The target is a PadR family transcriptional regulator from Knoellia sinensis: MREDRQSQWLKGVLDLAVLAALSREESAYGYTLMASLGEFGFEGIKGGTIYPLLGRLEDEGLVKSEWVTGDAGPPRKYFWLTAAGRAELDAGRDGWRTFSQSMTTALEG

The starting binder is a nanobody: QVQLVESGGGLVQVGGSLRLSCVVSGSISSTYDIGWYRQAPGKRREMVADIDPDGIRYYAGSVKGRFTISRDNAKKTSYLQMNNVKPEDTGVYYCRLLSKGVYWGQGTQVTVSS

In silico complex, binder last:
Amino acid sequence: MREDRQSQWLKGVLDLAVLAALSREESAYGYTLMASLGEFGFEGIKGGTIYPLLGRLEDEGLVKSEWVTGDAGPPRKYFWLTAAGRAELDAGRDGWRTFSQSMTTALEG
Amino acid sequence: QVQLVESGGGLVQVGGSLRLSCVVSGSISSTYDIGWYRQAPGKRREMVADIDPDGIRYYAGSVKGRFTISRDNAKKTSYLQMNNVKPEDTGVYYCRLLSKGVYWGQGTQVTVSS
Repeated sequence: MREDRQSQWLKGVLDLAVLAALSREESAYGYTLMASLGEFGFEGIKGGTIYPLLGRLEDEGLVKSEWVTGDAGPPRKYFWLTAAGRAELDAGRDGWRTFSQSMTTALEG
Repeated sequence: QVQLVESGGGLVQVGGSLRLSCVVSGSISSTYDIGWYRQAPGKRREMVADIDPDGIRYYAGSVKGRFTISRDNAKKTSYLQMNNVKPEDTGVYYCRLLSKGVYWGQGTQVTVSS
């Protein structure tokens, strides 16, 4: 209900937040991405949400990935932005600035 | 406030060795990832090696078998031992720490010459 509001807003912008986190980390895996999202204030995002999203972004050509084998543990998948991903982040940043400004004006005048 | 300071960069001959150090200062959680990344001119900053809180080490394929990452939690320091260096290892090497945030050092230049 009302606690759903933030969750609904996040669904609309999580793609953009992930692209932003990847831009800052330069090369990230799931744990570091979830930590970066927490730094943005988006806590509690689980691997079950983040990994399908990353797969979709890779299918769209916005990110790439590579498996890296650990010396004693399971392999780890690293992600980074493509040129198209950086362009999408730039466009999304501009669009969000406009959208958020309009919404703030509507709510406060 | 968390700061990362790299040291140990410089000029090294092909086939030689170099050891980089990253000292972490400030208040951080005792649980953190720390790693080494490098950037050659015109290229993206790429992962070289990471070591997680459990001590599991990850290496890029291009350096596996030649580089060794380690950490000393008591000194809050990470080391990157670079052996048998190649020209493609030239670049600025950055220390990255992940805790409740992402922190980068200022970088240290490594130049491999023949």

Residues are numbered sequentially along each chain, not by an antibody scheme. The site on the target has two parts. One runs from Arg24 to Glu39, through helices and a loop, and is rich in glutamate. The other consists of strands bearing Val68, Arg76, Tyr78 and Trp80, with the loop from Thr69 to Pro74 between them. The nanobody presents CDR1 and CDR3 to the first part and CDR2 to the second, while its framework touches both. The structures and outcomes that follow are all computed, so each effect on binding is a plausible estimate rather than a measurement.

The first step puts asparagine in place of Tyr58, in the binder's CDR2, and ranks worse than the starting design. The tyrosine lies against the target's Val68, Thr69, Gly70 and Arg76, whereas with asparagine the nanobody cannot be placed reliably. A small amide probably cannot cover the surface that the ring spans.

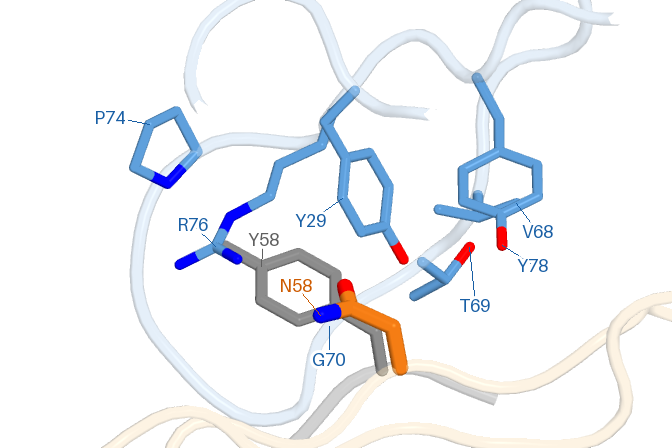
Asparagine (orange) in place of Tyr58 (gray), with target residues in blue, including Val68, Thr69, Gly70 and Arg76. Each close-up shows one of several predicted models, with close polar atoms joined by dashes; the description keeps to bonds found in a majority of the models.

Histidine in place of Tyr58 also comes out behind in the prediction. It keeps an aromatic ring, though a smaller and more polar one, yet yields no dependable model of the complex. Aromatic character alone seems insufficient here.

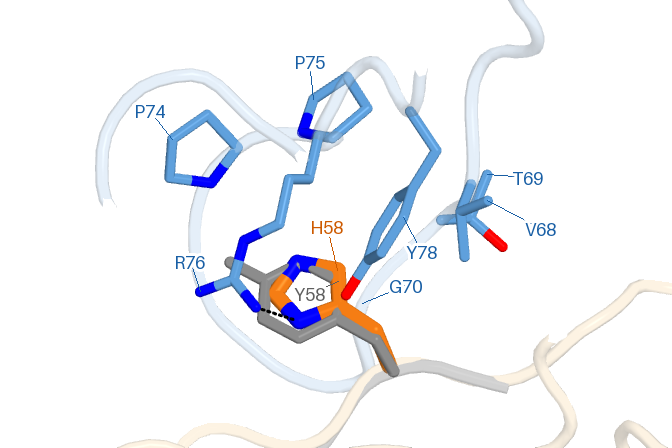
Histidine in place of Tyr58, with the target's Val68, Thr69, Gly70 and Arg76.

Serine in place of the neighbouring Arg57 is predicted to diminish binding. The arginine holds the target's Asp71 through backbone hydrogen bonds and a salt bridge. Serine cannot supply the charge, and the variant's position on the target becomes uncertain.

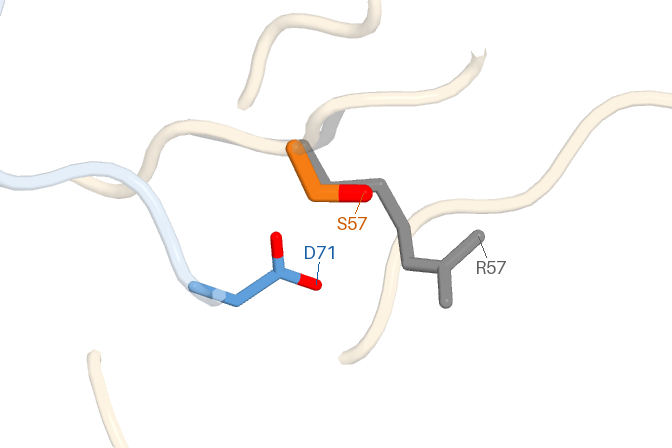
Serine in place of Arg57, with the target's Asp71.

With glutamine in place of Arg57, predicted affinity again decreases. Glutamine is longer than serine and can form hydrogen bonds, but no convincing binding mode emerges. Both replacements are neutral, which suggests that positive charge near the target's Asp71 matters.

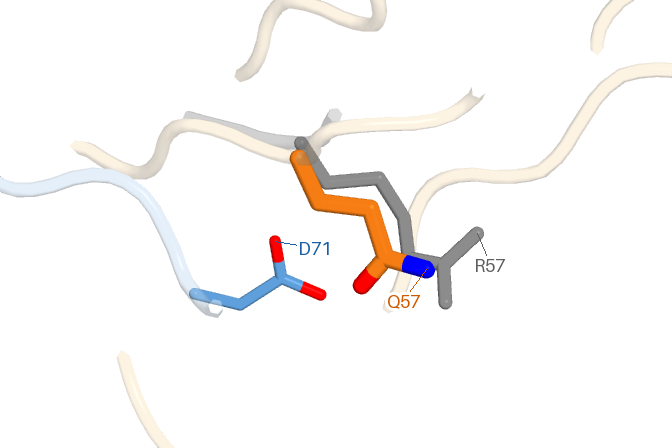
Glutamine in place of Arg57, with the target's Asp71.

Aspartate in place of Tyr58 is expected to give a weaker binder. A carboxylate might in principle pair with the target's Arg76, but the complex is too uncertain to show any such pairing. The loss of the ring's broad contact is the likely cost, and the starting design remains the running best.

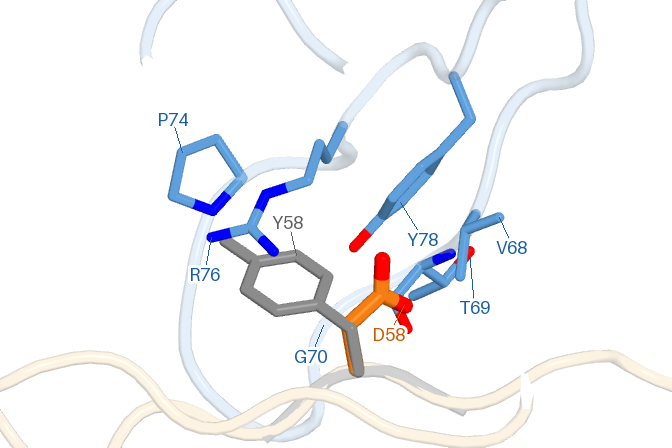
Aspartate in place of Tyr58, laid onto the earlier design's pose, with the target's Val68, Thr69, Gly70 and Arg76.

Tyrosine in place of Asp33, in CDR1, is predicted to boost binding and is carried forward. The aspartate forms a hydrogen bond to the target's Tyr29, while the new ring rests against both Tyr29 and Thr32. The binder's Tyr58 also gains a hydrogen bond to the target's Arg76. Wider packing may explain the gain, as may the removal of a negative charge near an acidic stretch.

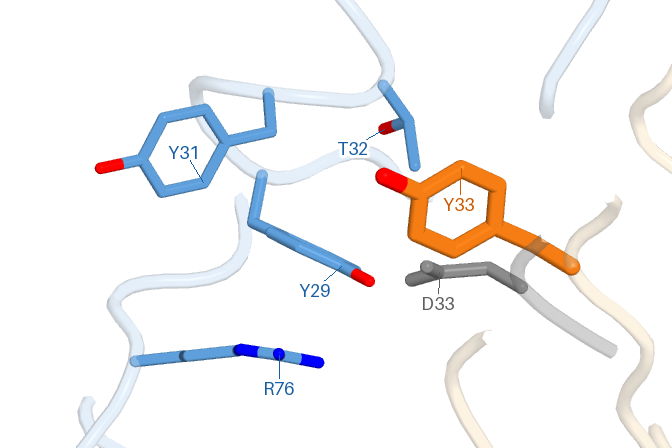
Tyrosine in place of Asp33, with the target's Tyr29, Tyr31, Thr32 and Arg76.

On this new running best, tryptophan in place of Tyr58 ranks worse. The tyrosine both packs against the target's Arg76 and hydrogen-bonds to it, whereas the tryptophan variant has no trustworthy placement. Since smaller residues also fall behind, the site appears to favor tyrosine's particular shape over sheer bulk.

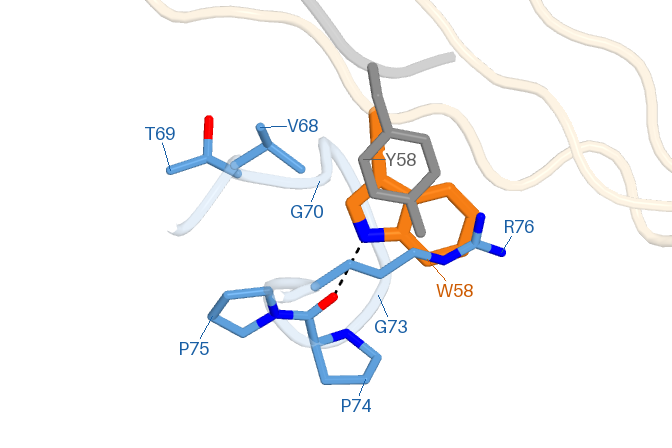
Tryptophan in place of Tyr58, with the target's Val68, Thr69, Gly70, Pro74 and Arg76.

Lysine in place of Arg57 leaves predicted affinity about the same, and arginine stays. Lysine preserves the backbone hydrogen bonds to the target's Asp71 and lies against that residue without forming the salt bridge. A long, positive side chain nearby may therefore be enough, even without a close ion pair.

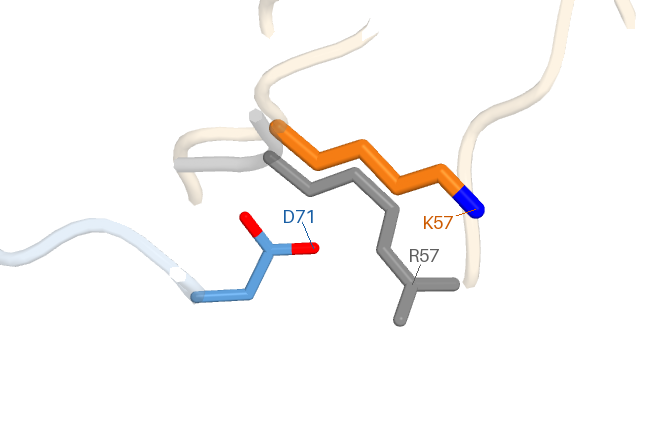
Lysine in place of Arg57, with the target's Asp71.

In CDR3, leucine in place of Val102 comes out ahead in the prediction and joins the running best. Both side chains contact the target's Arg24 and Glu25, but the longer leucine may fit their aliphatic stems more closely. Elsewhere, the binder's framework Arg44 gains a hydrogen bond to the target's Ser27.

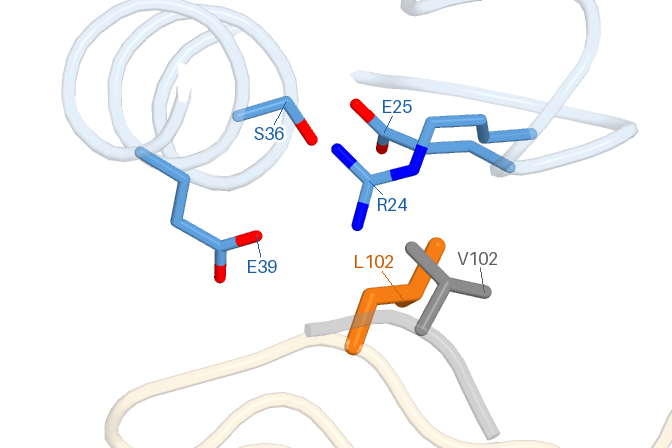
Leucine in place of Val102, with the target's Arg24, Glu25, Ser36 and Glu39.

With phenylalanine in place of Leu98, also in CDR3, predicted affinity increases and the mutation is kept. The ring retains leucine's contacts with the target's Thr32 and Ala35 and extends to Glu25, probably covering this helical surface more fully. The binder's Ile56 also meets the target's Ala72, while the binder's Lys64 loses a hydrogen bond to the target's Thr69.

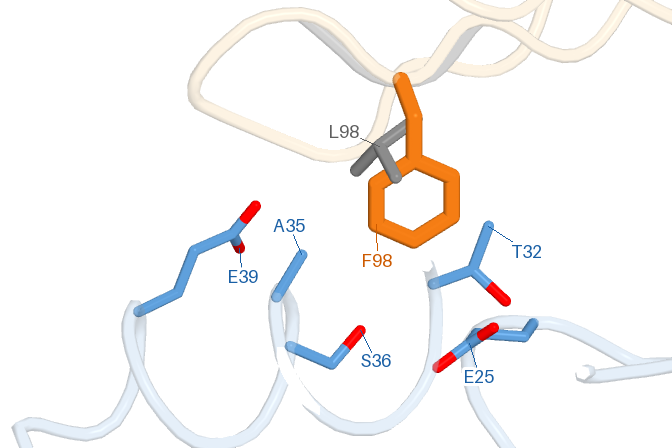
Phenylalanine in place of Leu98, with the target's Glu25, Thr32, Ala35, Ser36 and Glu39.

The next step, glycine in place of Tyr59 in CDR2, ranks far worse. Either residue only grazes the target's Val68 and Thr69, so direct contacts do not explain the drop. Contacts elsewhere are gained as well as lost, the losses being binder Ile56 against target Ala72 and binder Trp104 against target Glu25. Tyr59 may support the nanobody's own structure beside Tyr58, which a flexible glycine could loosen.

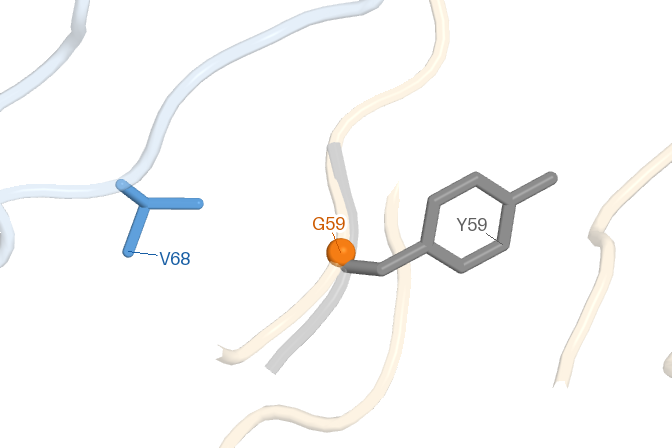
Glycine in place of Tyr59, with the target's Val68.

Valine in place of Gly101, in CDR3, is predicted to diminish binding greatly. Glycine scarcely reaches the target's Glu39, and valine presses against it. Among other shifts, the binder's Leu102 loses contact with the target's Arg24, and the hydrogen bond from binder Arg44 to target Ser27 disappears. A branched, nonpolar side chain may strain the loop or sit poorly beside the carboxylate.

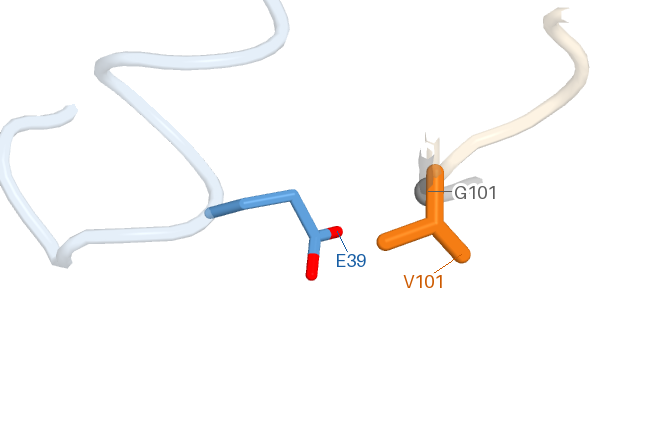
Valine in place of Gly101, with the target's Glu39.

Serine in place of Arg57, tried now on the current running best, again comes out behind in the prediction. This time the complex holds together and keeps its backbone hydrogen bonds to the target's Asp71, but the salt bridge is gone. New hydrogen bonds from the binder's Tyr58 and Lys64 apparently do not compensate, which again points to the value of a long, positive side chain.

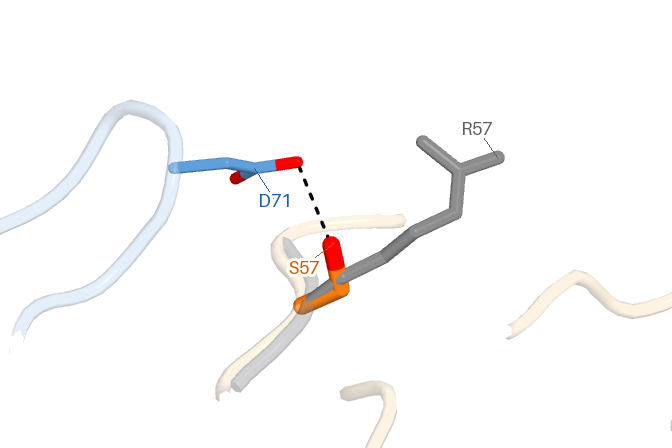
Serine in place of Arg57, with the target's Asp71.

Leucine in place of Tyr58 is expected to make a much weaker binder. Leucine touches the target's Tyr29 and Arg76 but gives up Val68, Thr69 and Gly70, and the nanobody shifts on the site. The binder's Arg45, Asp50 and Leu102 lose their contacts with the target's Glu26, Tyr78 and Arg24, respectively. The tyrosine thus seems to help set the orientation of the whole binder.

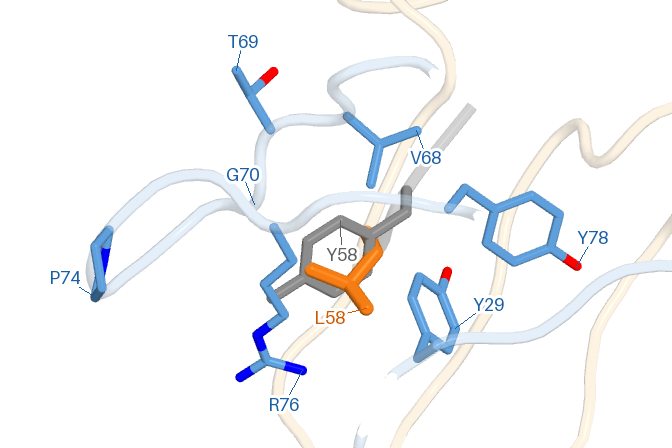
Leucine in place of Tyr58, with the target's Tyr29, Val68, Thr69, Gly70 and Arg76.

Tyrosine in place of Ile56, in CDR2, ranks worse. The ring extends the contact from the target's Ala72 to Gly73 and Pro74, and new hydrogen bonds form nearby, but the binder's Tyr58 no longer rests on the target's Thr69. The larger residue may disturb Tyr58, although the contacts offer no clear explanation.

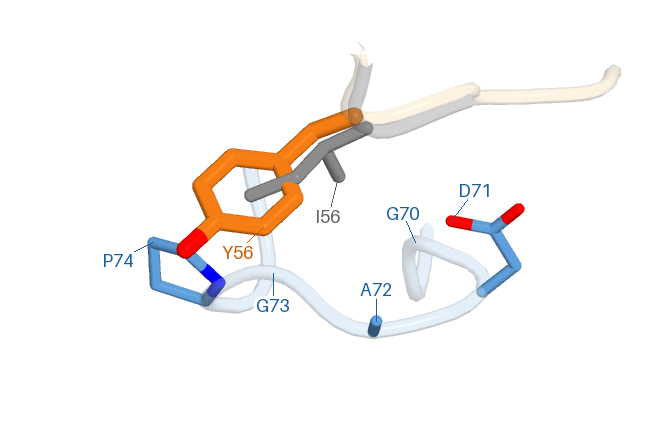
Tyrosine in place of Ile56, with the target's loop from Gly70 to Pro74.

With serine in place of Asp52, in the same CDR, predicted affinity decreases sharply. The aspartate forms a salt bridge with the target's Arg76, which serine hardly reaches. The binder's Asp50 takes up a salt bridge to that arginine without rescuing the design, suggesting that the negative charge is needed at position 52 itself.

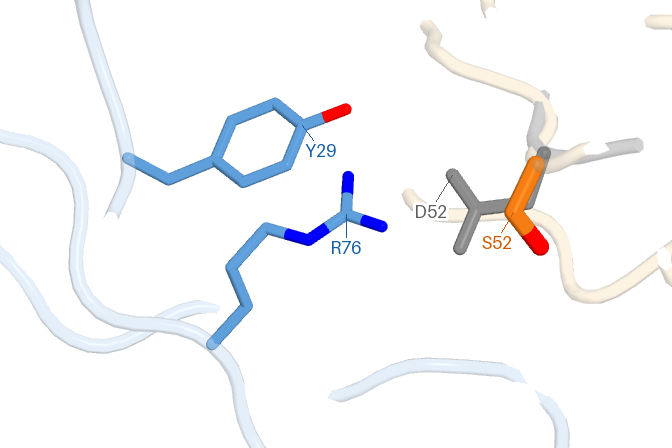
Serine in place of Asp52, with the target's Tyr29 and Arg76.

Lysine in place of Arg96, in CDR3, ranks better and becomes part of the running best. By this stage the arginine hydrogen-bonds to the backbone of the target's Glu25 and Ser27 but lacks the salt bridge it makes in the starting design. Lysine keeps those bonds, lies against Glu25 and restores the ion pair, perhaps because its compact amino group fits more easily. Among accompanying shifts, the binder's Tyr33 moves from the target's Tyr31 onto Tyr29 and Thr32.

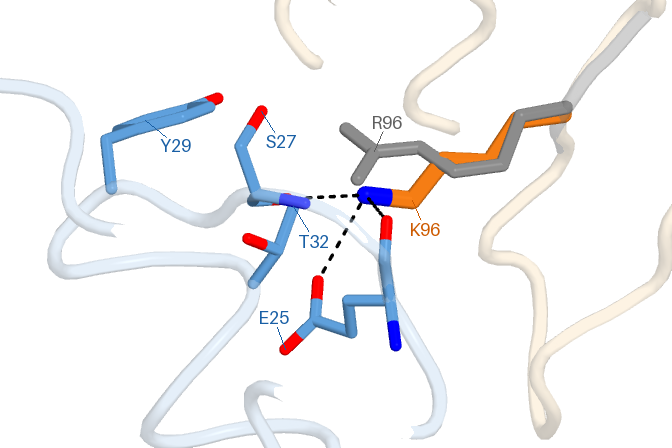
Lysine in place of Arg96, with the target's Glu25, Ser27, Tyr29 and Thr32.

Arginine in place of Leu102 comes out far behind in the prediction. It keeps leucine's contacts and adds a salt bridge to the target's Glu39, but also brings positive charge close to the target's Arg24. The binder's Tyr37 loses contacts with the target's Glu26 and Ser27, and binder Asp52 loses its packing against target Arg76. Repulsion and these losses plausibly outweigh the new ion pair.

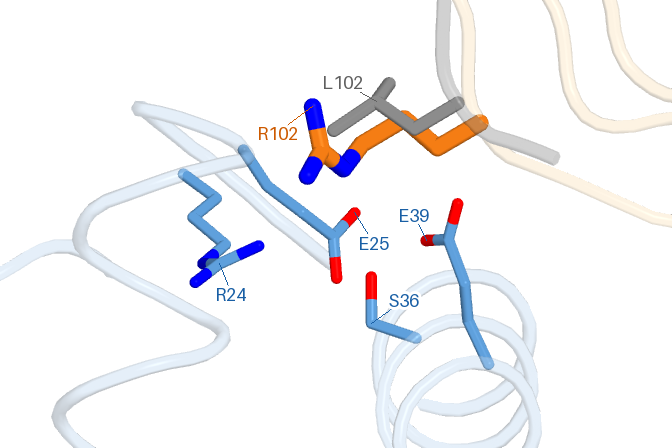
Arginine in place of Leu102, with the target's Arg24, Glu25, Ser36 and Glu39.

Lysine in place of Gly101 ranks about level with the running best, and glycine is retained. Glycine's backbone now hydrogen-bonds to the target's Glu39, and lysine exchanges that bond for packing against the same residue. The position can evidently hold a side chain, so valine's penalty may reflect its branching or nonpolar character, though the two mutations are made on different designs.

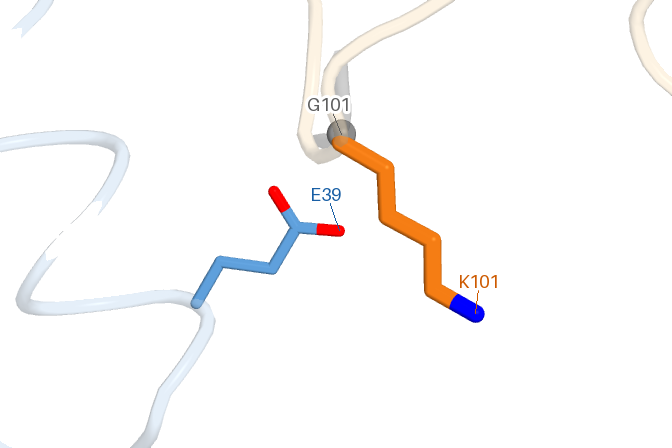
Lysine in place of Gly101, with the target's Glu39.

The best design overall has tyrosine in place of Asp33, lysine in place of Arg96, phenylalanine in place of Leu98 and leucine in place of Val102. It ranks far better than the starting design, and its interface is predicted with confidence.

Its sequence is: QVQLVESGGGLVQVGGSLRLSCVVSGSISSTYYIGWYRQAPGKRREMVADIDPDGIRYYAGSVKGRFTISRDNAKKTSYLQMNNVKPEDTGVYYCKLFSKGLYWGQGTQVTVSS

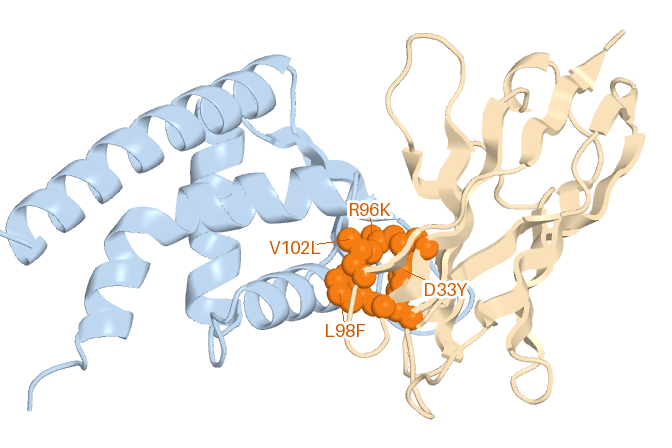
The whole final complex, with the target in pale blue, the binder in pale orange and the side chains that differ from the start as orange spheres.

Against the target's strands and their connecting loop, the predictions favor the CDR2 residues present from the start. Binder position 58 calls for tyrosine, which spans the target's Val68, Thr69, Gly70 and Arg76 and outranks every replacement tried. Position 52 favors aspartate opposite the target's Arg76, and position 57 favors arginine or lysine beside the target's Asp71. Isoleucine is preferred to tyrosine at 56, and the binder's Tyr59 is worth keeping despite its slight contact.

Against the acidic, largely helical part, the predictions favor fuller packing together with a well-placed positive charge. The binder does best with tyrosine at 33 on the target's Tyr29 and Thr32, phenylalanine at 98 around the target's Thr32 and Ala35, leucine at 102 along the target's Arg24 and Glu25, and lysine at 96 paired with that glutamate. The changes to avoid are neutral replacements at 52 or 57, glycine at 59, valine at 101 and a positive charge at 102, where the target's Arg24 lies close by. An added contact or salt bridge is not in itself a predicted gain, especially when existing contacts are lost along with it.